The starting design is a 120-residue nanobody modelled against a flavin reductase family protein from Euryhalocaulis. All structures and binding effects described here are computed, not measured.

Target: MDFTDRDYRDALARYTTGVTVVTAAGEDGGGAGITVNSFSSISLDPPLVSWSLGRDSKRFELFGKADNFAVNVLAHEQEVLAKTMAETTSLDSAAPWEPAKNGAPWILGAVTRLACETYKRVEAGDHVIIIGQVVDYDHRDKPALTYYRSNYGRAESH

Starting design: QVQLQESGGGLVQAGGSLRLSCAASGSISRIYTMGWYRQAPGKQRELVAAINSNGITEYANSVKGRFTISRDNAANTVYLQMNSLKPEDTAVYYCNVFAQTSGGKYETYWGQGTQVTVSS

The two are predicted to dock like this:
Amino acid sequence: MDFTDRDYRDALARYTTGVTVVTAAGEDGGGAGITVNSFSSISLDPPLVSWSLGRDSKRFELFGKADNFAVNVLAHEQEVLAKTMAETTSLDSAAPWEPAKNGAPWILGAVTRLACETYKRVEAGDHVIIIGQVVDYDHRDKPALTYYRSNYGRAESH
Amino acid sequence: QVQLQESGGGLVQAGGSLRLSCAASGSISRIYTMGWYRQAPGKQRELVAAINSNGITEYANSVKGRFTISRDNAANTVYLQMNSLKPEDTAVYYCNVFAQTSGGKYETYWGQGTQVTVSS
Repeated sequence: MDFTDRDYRDALARYTTGVTVVTAAGEDGGGAGITVNSFSSISLDPPLVSWSLGRDSKRFELFGKADNFAVNVLAHEQEVLAKTMAETTSLDSAAPWEPAKNGAPWILGAVTRLACETYKRVEAGDHVIIIGQVVDYDHRDKPALTYYRSNYGRAESH
Repeated sequence: QVQLQESGGGLVQAGGSLRLSCAASGSISRIYTMGWYRQAPGKQRELVAAINSNGITEYANSVKGRFTISRDNAANTVYLQMNSLKPEDTAVYYCNVFAQTSGGKYETYWGQGTQVTVSS
């Protein structure tokens, strides 16, 4: 099959997503994070969510083995944070955070924050789907950050 | 154990300024996030401002442009400069610190609260 990688990625990019930073405690007690736009809700009972982790990610060992993590849905003003955590691991270089109930970092200022225990890992080609069971959450009323055709934007309702 | 010493609250007229400070002391190995939350009567406690050890900040939208958070890492002290105060800023302000103790424990500490009252 001869997809051009760019054209296929361009086709997928037309699906508008939110932007999240998935977080976990780092080795030295500092926070670690990774920007993803693959977050999805799955189930209400039990409360399950998912995201996809690339097997070739430099952060694969940390997030692929994590039993606890958090999902931080970013606010529209958190674009710089999203860009930083796409490229680097250290959350302390990008944002203030506080521990969630499960010890995973909750980023201050995020729209929605989920504390998760890893429920299941599903191999899917060059990615692993990480399914988490939500054990605690909060949210606040702010416009969310969006991602469309490789551009960041702002969610707005009619 | 970690203790927080808050100061700087009080009564001020609308348009005025106050500066809060909070010093952390005790068996501290490392301080991560410092900040302030506030709680007005009948309302939930809300984030006002926070700052991490690298100086990166977060502010509630209601205070952006009027309040400035800063910290002195050597003194384990966080400051909140509150300018252009409004009656809506009236609340008890609580210092909040996330730290690792000398015994390796990771904990969040809260101050006892400092009343700020802004008269019209």

Numbering runs sequentially along each chain, not by an antibody scheme. The binder's CDR2 lies along the target's Asp92 to Pro96, while Thr33 in CDR1 hydrogen-bonds to the backbone of target Trp97. From CDR3, Phe98 rests on target Trp97 and Pro99, and Tyr106 on Gly29. The binder's Arg30, Glu58 and Lys64 form salt bridges with target Asp28, Lys142 and Glu77, respectively. This is the first working design, the reference that a candidate replaces only by improving on it.

## Lysine at 52

Asn52→Lys sharply lowers predicted affinity. The asparagine hydrogen-bonds to the backbone of target Asp92 and Ala95 and lies against Pro96. With lysine no reliable binding mode emerges, perhaps because a long, charged chain cannot reproduce the short amide's geometry.

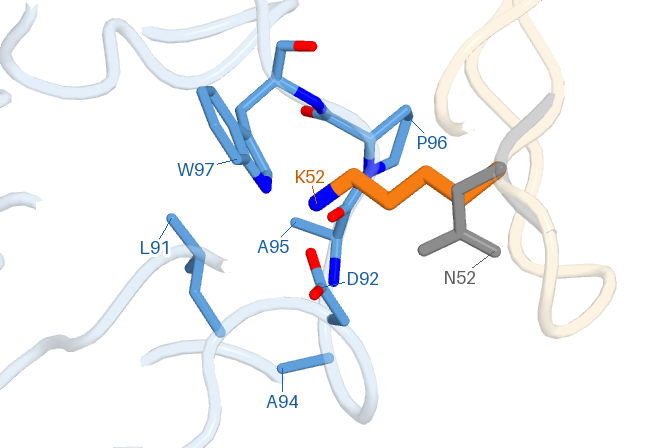
Asn52→Lys overlaid on the earlier pose near target Asp92, Ala95 and Pro96, with the old side chain gray, the new orange and target residues blue. Only one of the repeated predictions is pictured each time, with dashes for its possible hydrogen bonds; a bond that most other predictions lack is treated as absent in the text.

## Positions 98 and 106

With Phe98→Trp and Tyr106→Asp, predicted binding is greatly reduced. The original rings cover target Trp97, Pro99 and Gly29, whereas the candidate cannot be placed with confidence. Either added bulk or the new charge could be responsible.

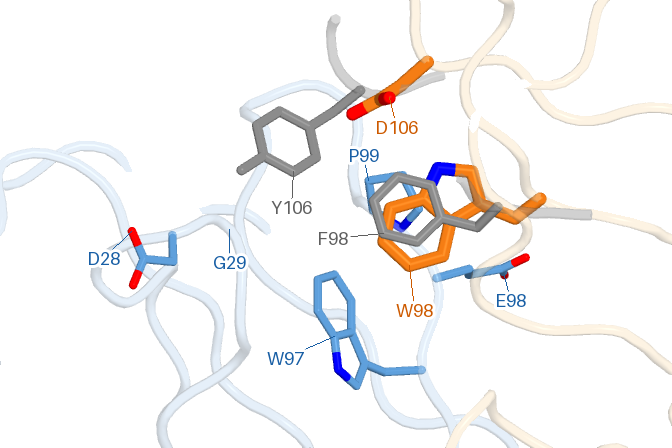
Phe98→Trp and Tyr106→Asp beside target Gly29, Trp97 and Pro99.

## Phenylalanine at 50

Predicted affinity falls steeply with Ala50→Phe. Alanine's methyl group sits against target Pro96, probably leaving too little room for a ring, and the candidate's orientation becomes uncertain.

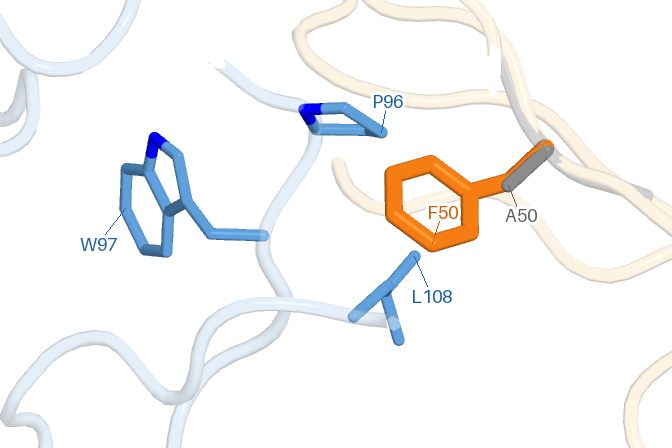
Ala50→Phe overlaid on the earlier pose near target Pro96.

## Positions 57 and 108

Thr57→Gly with Thr108→Asp brings a large drop in predicted affinity and no dependable pose. The threonines only graze target Pro96 and Pro99, respectively, so their contacts do not explain the loss.

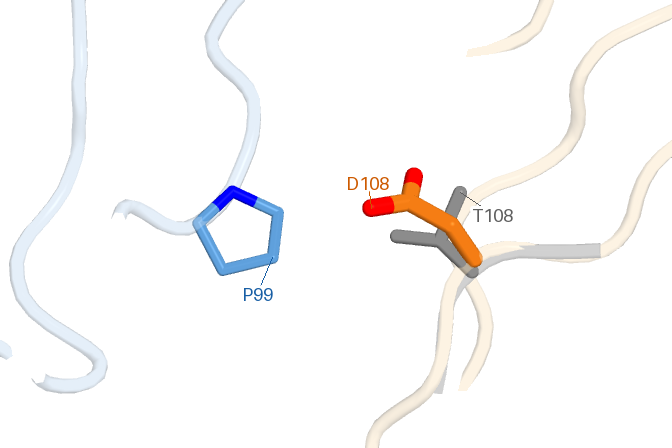
Thr108→Asp overlaid on the earlier pose near target Pro99.

## Positions 33 and 58

Combining Thr33→Ser and Glu58→Asp strongly reduces predicted binding. Thr33 bonds to the target's Trp97 backbone, while Glu58 lies on Leu108 and Gly109 and pairs with Lys142. Both replacements keep the functional group but lose a carbon, and the complex is no longer well defined. Reach or packing may matter at either position.

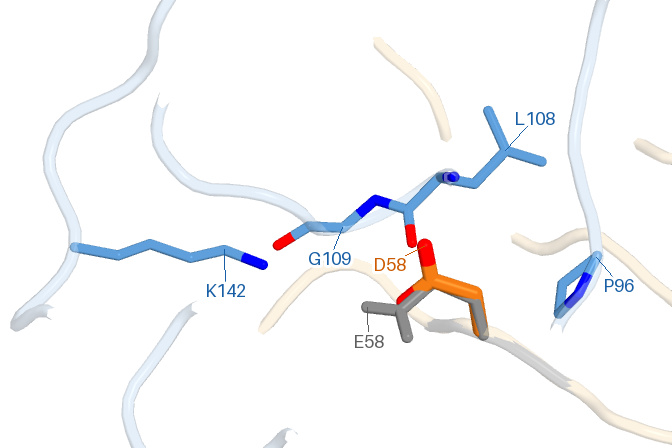
Glu58→Asp overlaid on the earlier pose near target Leu108, Gly109 and Lys142.

## Positions 106 and 107

Predicted affinity rises with Tyr106→Thr and Glu107→Val. Tyrosine's contact with target Gly29 disappears and neither new residue touches the target consistently, so the contacts leave the gain unexplained. Both mutations enter the working design, in which Arg30 now pairs with target Asp92.

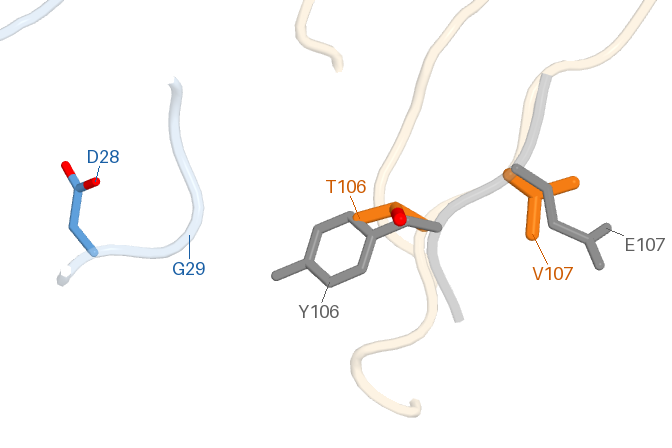
Tyr106→Thr and Glu107→Val near target Asp28 and Gly29.

## Positions 30 and 50

Under Arg30→Ser and Ala50→Ile, predicted binding is far weaker and no convincing pose remains. Serine cannot keep the salt bridge to target Asp92, and branched isoleucine may crowd Pro96, but their effects cannot be separated.

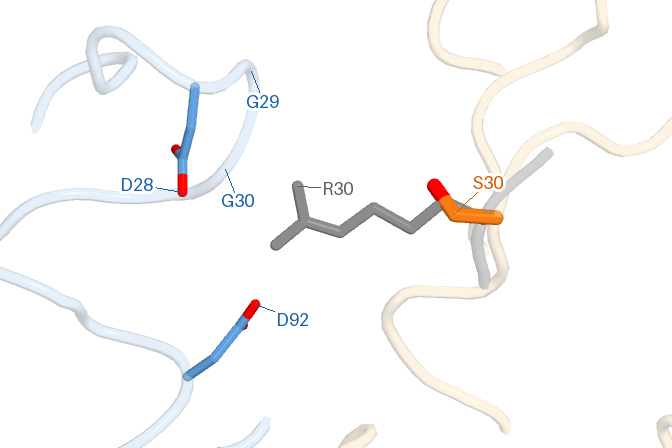
Arg30→Ser overlaid on the earlier pose near target Asp28 and Asp92.

## Asparagine at 32

Tyr32→Asn leaves predicted binding essentially unchanged. Tyrosine bonds to the backbone of target Gly29 and packs against Gly29 and Trp97; asparagine keeps the Trp97 contact but bonds to Asp92. The binder's Arg30 loses its salt bridge, while its Leu47 and Phe98 gain contacts with target Leu108 and Glu98. These exchanges apparently cancel, and the working design keeps tyrosine.

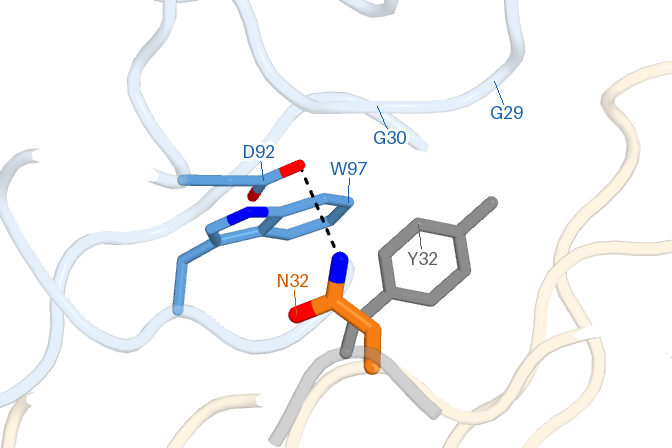
Tyr32→Asn among target Gly29, Asp92 and Trp97.

## Alanine at 33

Thr33→Ala makes predicted affinity fall sharply. Lacking a hydroxyl, alanine loses the hydrogen bond to the target's Trp97 backbone and only brushes Pro96 and Trp97. The threonine therefore appears to be an anchor.

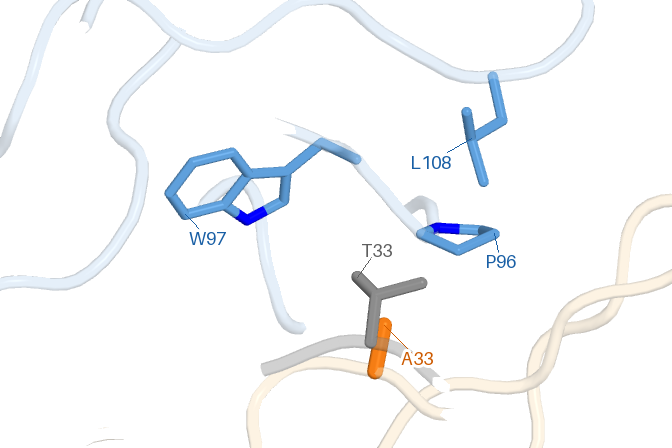
Thr33→Ala beside target Pro96 and Trp97.

## Positions 32 and 50

The pair Tyr32→Ser and Ala50→Ser severely reduces predicted binding, leaving the pose unresolved. One mutation removes the ring from target Gly29 and Trp97, and the other puts a hydroxyl where a methyl met nonpolar Pro96. Asparagine's acceptability at 32 suggests that ring loss alone is not the explanation.

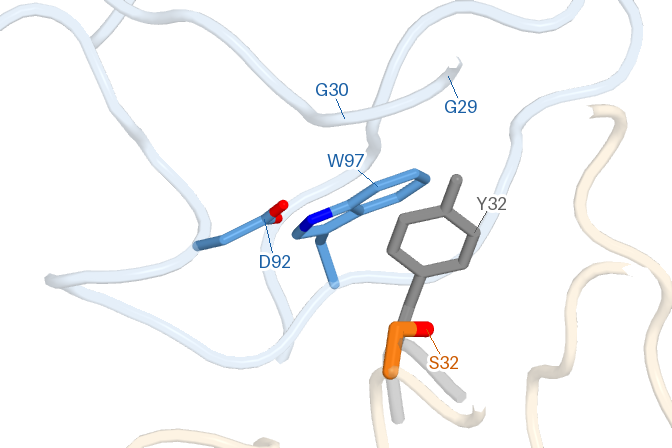
Tyr32→Ser near target Gly29 and Trp97.

## Methionine at 52

For Asn52→Met, predicted affinity is much lower, with no trustworthy placement on the target. Methionine is uncharged but cannot replace the amide's bonds to the backbone of target Asp92 and Ala95, so charge alone is unlikely to explain the lysine result.

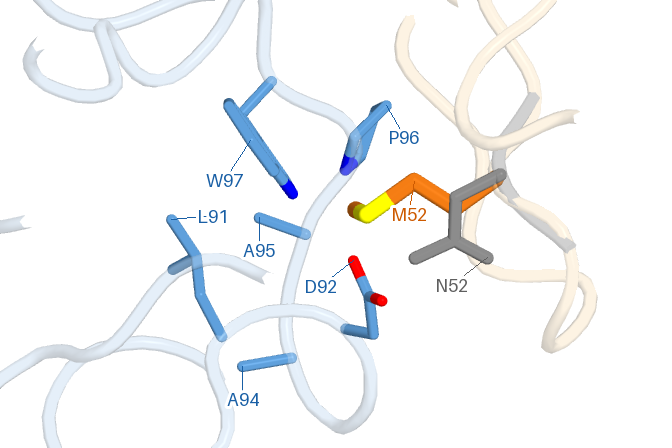
Asn52→Met overlaid on the earlier pose near target Asp92, Ala95 and Pro96.

## Histidine at 98

Phe98→His improves predicted binding and is carried forward. Packing shifts from target Trp97 and Pro99 to Glu98 and Pro99. Elsewhere in the binder, Tyr32 gains a bond to the target's Gly30 backbone, Asn52 packs against Ala95, and Arg30 switches from Asp92 to Asp28. The smaller ring may let the loops settle more closely.

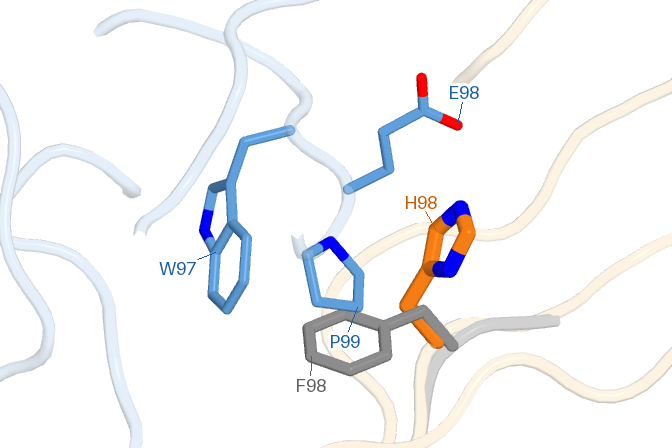
Phe98→His beside target Trp97, Glu98 and Pro99.

## Valine at 98

With His98→Val, predicted affinity rises, and valine joins the working design. It retains the packing on target Glu98 and Pro99, although the binder's Gln100 loses a bond to the target's Asp28 backbone. Since valine is neither aromatic nor polar, compactness seems the likeliest advantage.

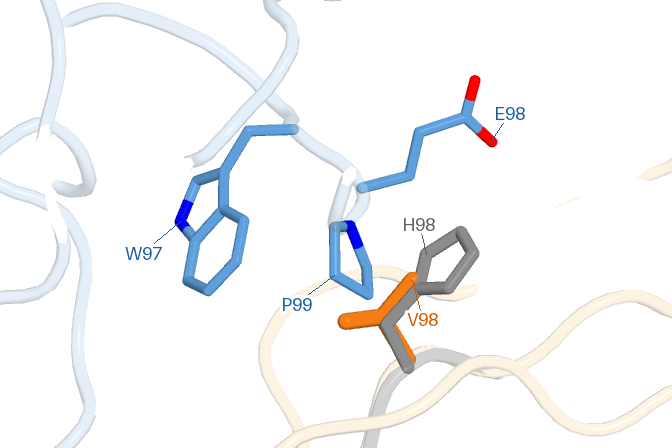
His98→Val beside target Trp97, Glu98 and Pro99.

## Positions 32 and 106

Predicted binding is reduced by Tyr32→Leu with Thr106→Lys. Leucine still meets target Trp97 but loses tyrosine's hydrogen bond and packing at Gly30. By this stage Thr106 bonds to the target's Gly29 backbone and touches Trp97; lysine preserves both and adds packing on Gly29. The binder's Asn61 gains a bond to target Glu77, while Glu58 loses its salt bridge to Lys142. The losses plausibly outweigh the gains, though neither mutation is isolated.

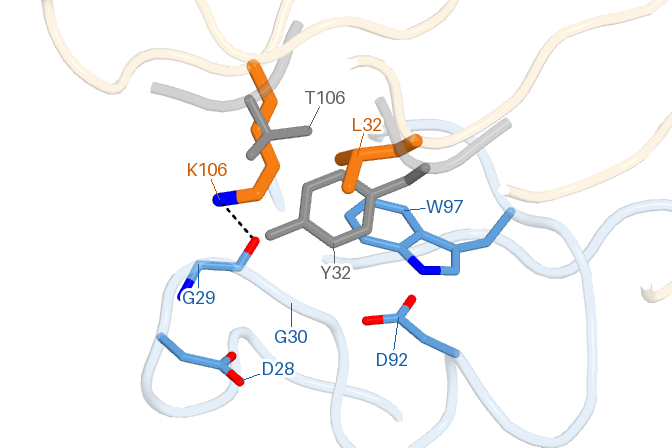
Tyr32→Leu and Thr106→Lys near target Gly29, Gly30 and Trp97.

## Serine at 52

Asn52→Ser causes a large fall in predicted affinity and leaves the binding mode uncertain. Serine is small and polar, but its hydroxyl probably cannot span the backbone of target Asp92 and Ala95 as the amide does.

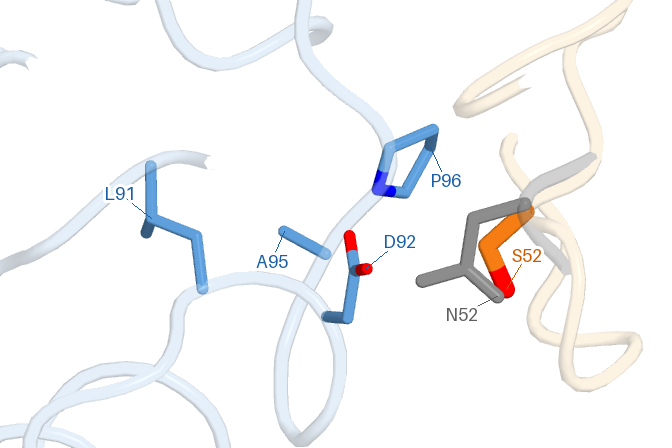
Asn52→Ser overlaid on the earlier pose near target Asp92, Ala95 and Pro96.

## Lysine at 54

Predicted binding is heavily reduced by Asn54→Lys, which yields no credible pose. A positive charge might seem suited to target Asp92, but the asparagine bonds to that residue's backbone, an interaction that probably needs a shorter side chain.

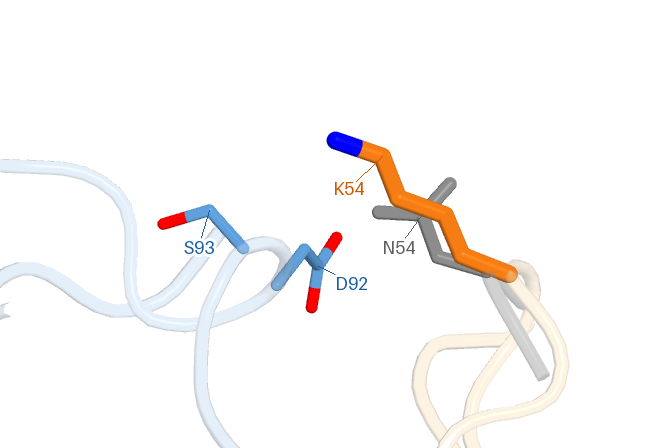
Asn54→Lys overlaid on the earlier pose near target Asp92 and Ser93.

## Tryptophan at 52

With Asn52→Trp, predicted affinity drops steeply and the complex cannot be modelled reliably. The bulky indole is unlikely to fit against target Pro96 while bonding to the backbone of Asp92 and Ala95. All the replacements tried here point to a need for asparagine's particular size and bonding pattern.

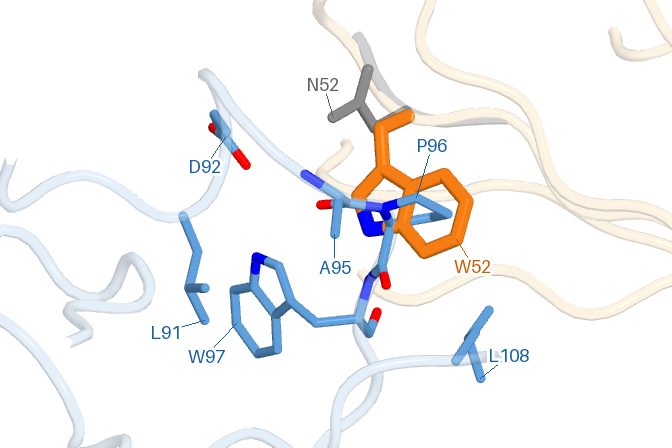
Asn52→Trp overlaid on the earlier pose near target Asp92, Ala95 and Pro96.

## The resulting design

The best design carries Phe98→Val, Tyr106→Thr and Glu107→Val, all in CDR3. Its interface is modelled with confidence, and its predicted binding is far better than the starting design's.

Final design: QVQLQESGGGLVQAGGSLRLSCAASGSISRIYTMGWYRQAPGKQRELVAAINSNGITEYANSVKGRFTISRDNAANTVYLQMNSLKPEDTAVYYCNVVAQTSGGKTVTYWGQGTQVTVSS

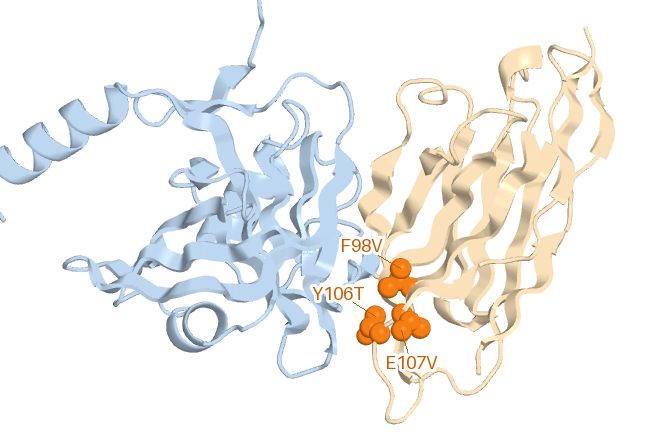
The final complex, with the target pale blue, the binder pale orange and side chains that differ from the start as orange spheres.

The predictions favor a binder that meets the exposed backbone of target Asp92 to Trp97 with short polar side chains: Thr33, Asn52 and Asn54. They also favor small Ala50 against target Pro96 and compact Val98 on target Glu98 and Pro99. Binder position 32 accepts tyrosine or asparagine, each combining a hydrogen bond with packing on target Trp97. Thr106 and Val107 are supported only as a pair.

Around this core, the binder's Tyr37 bonds to target Glu98, Ile56 covers Ser93 and Ala94, and Arg30 and Glu58 pair with Asp92 and Lys142, though none was mutated alone. The predictions argue against replacing Asn52, removing the hydroxyl at 33, adding bulk at 50, or putting a long, charged side chain at 54.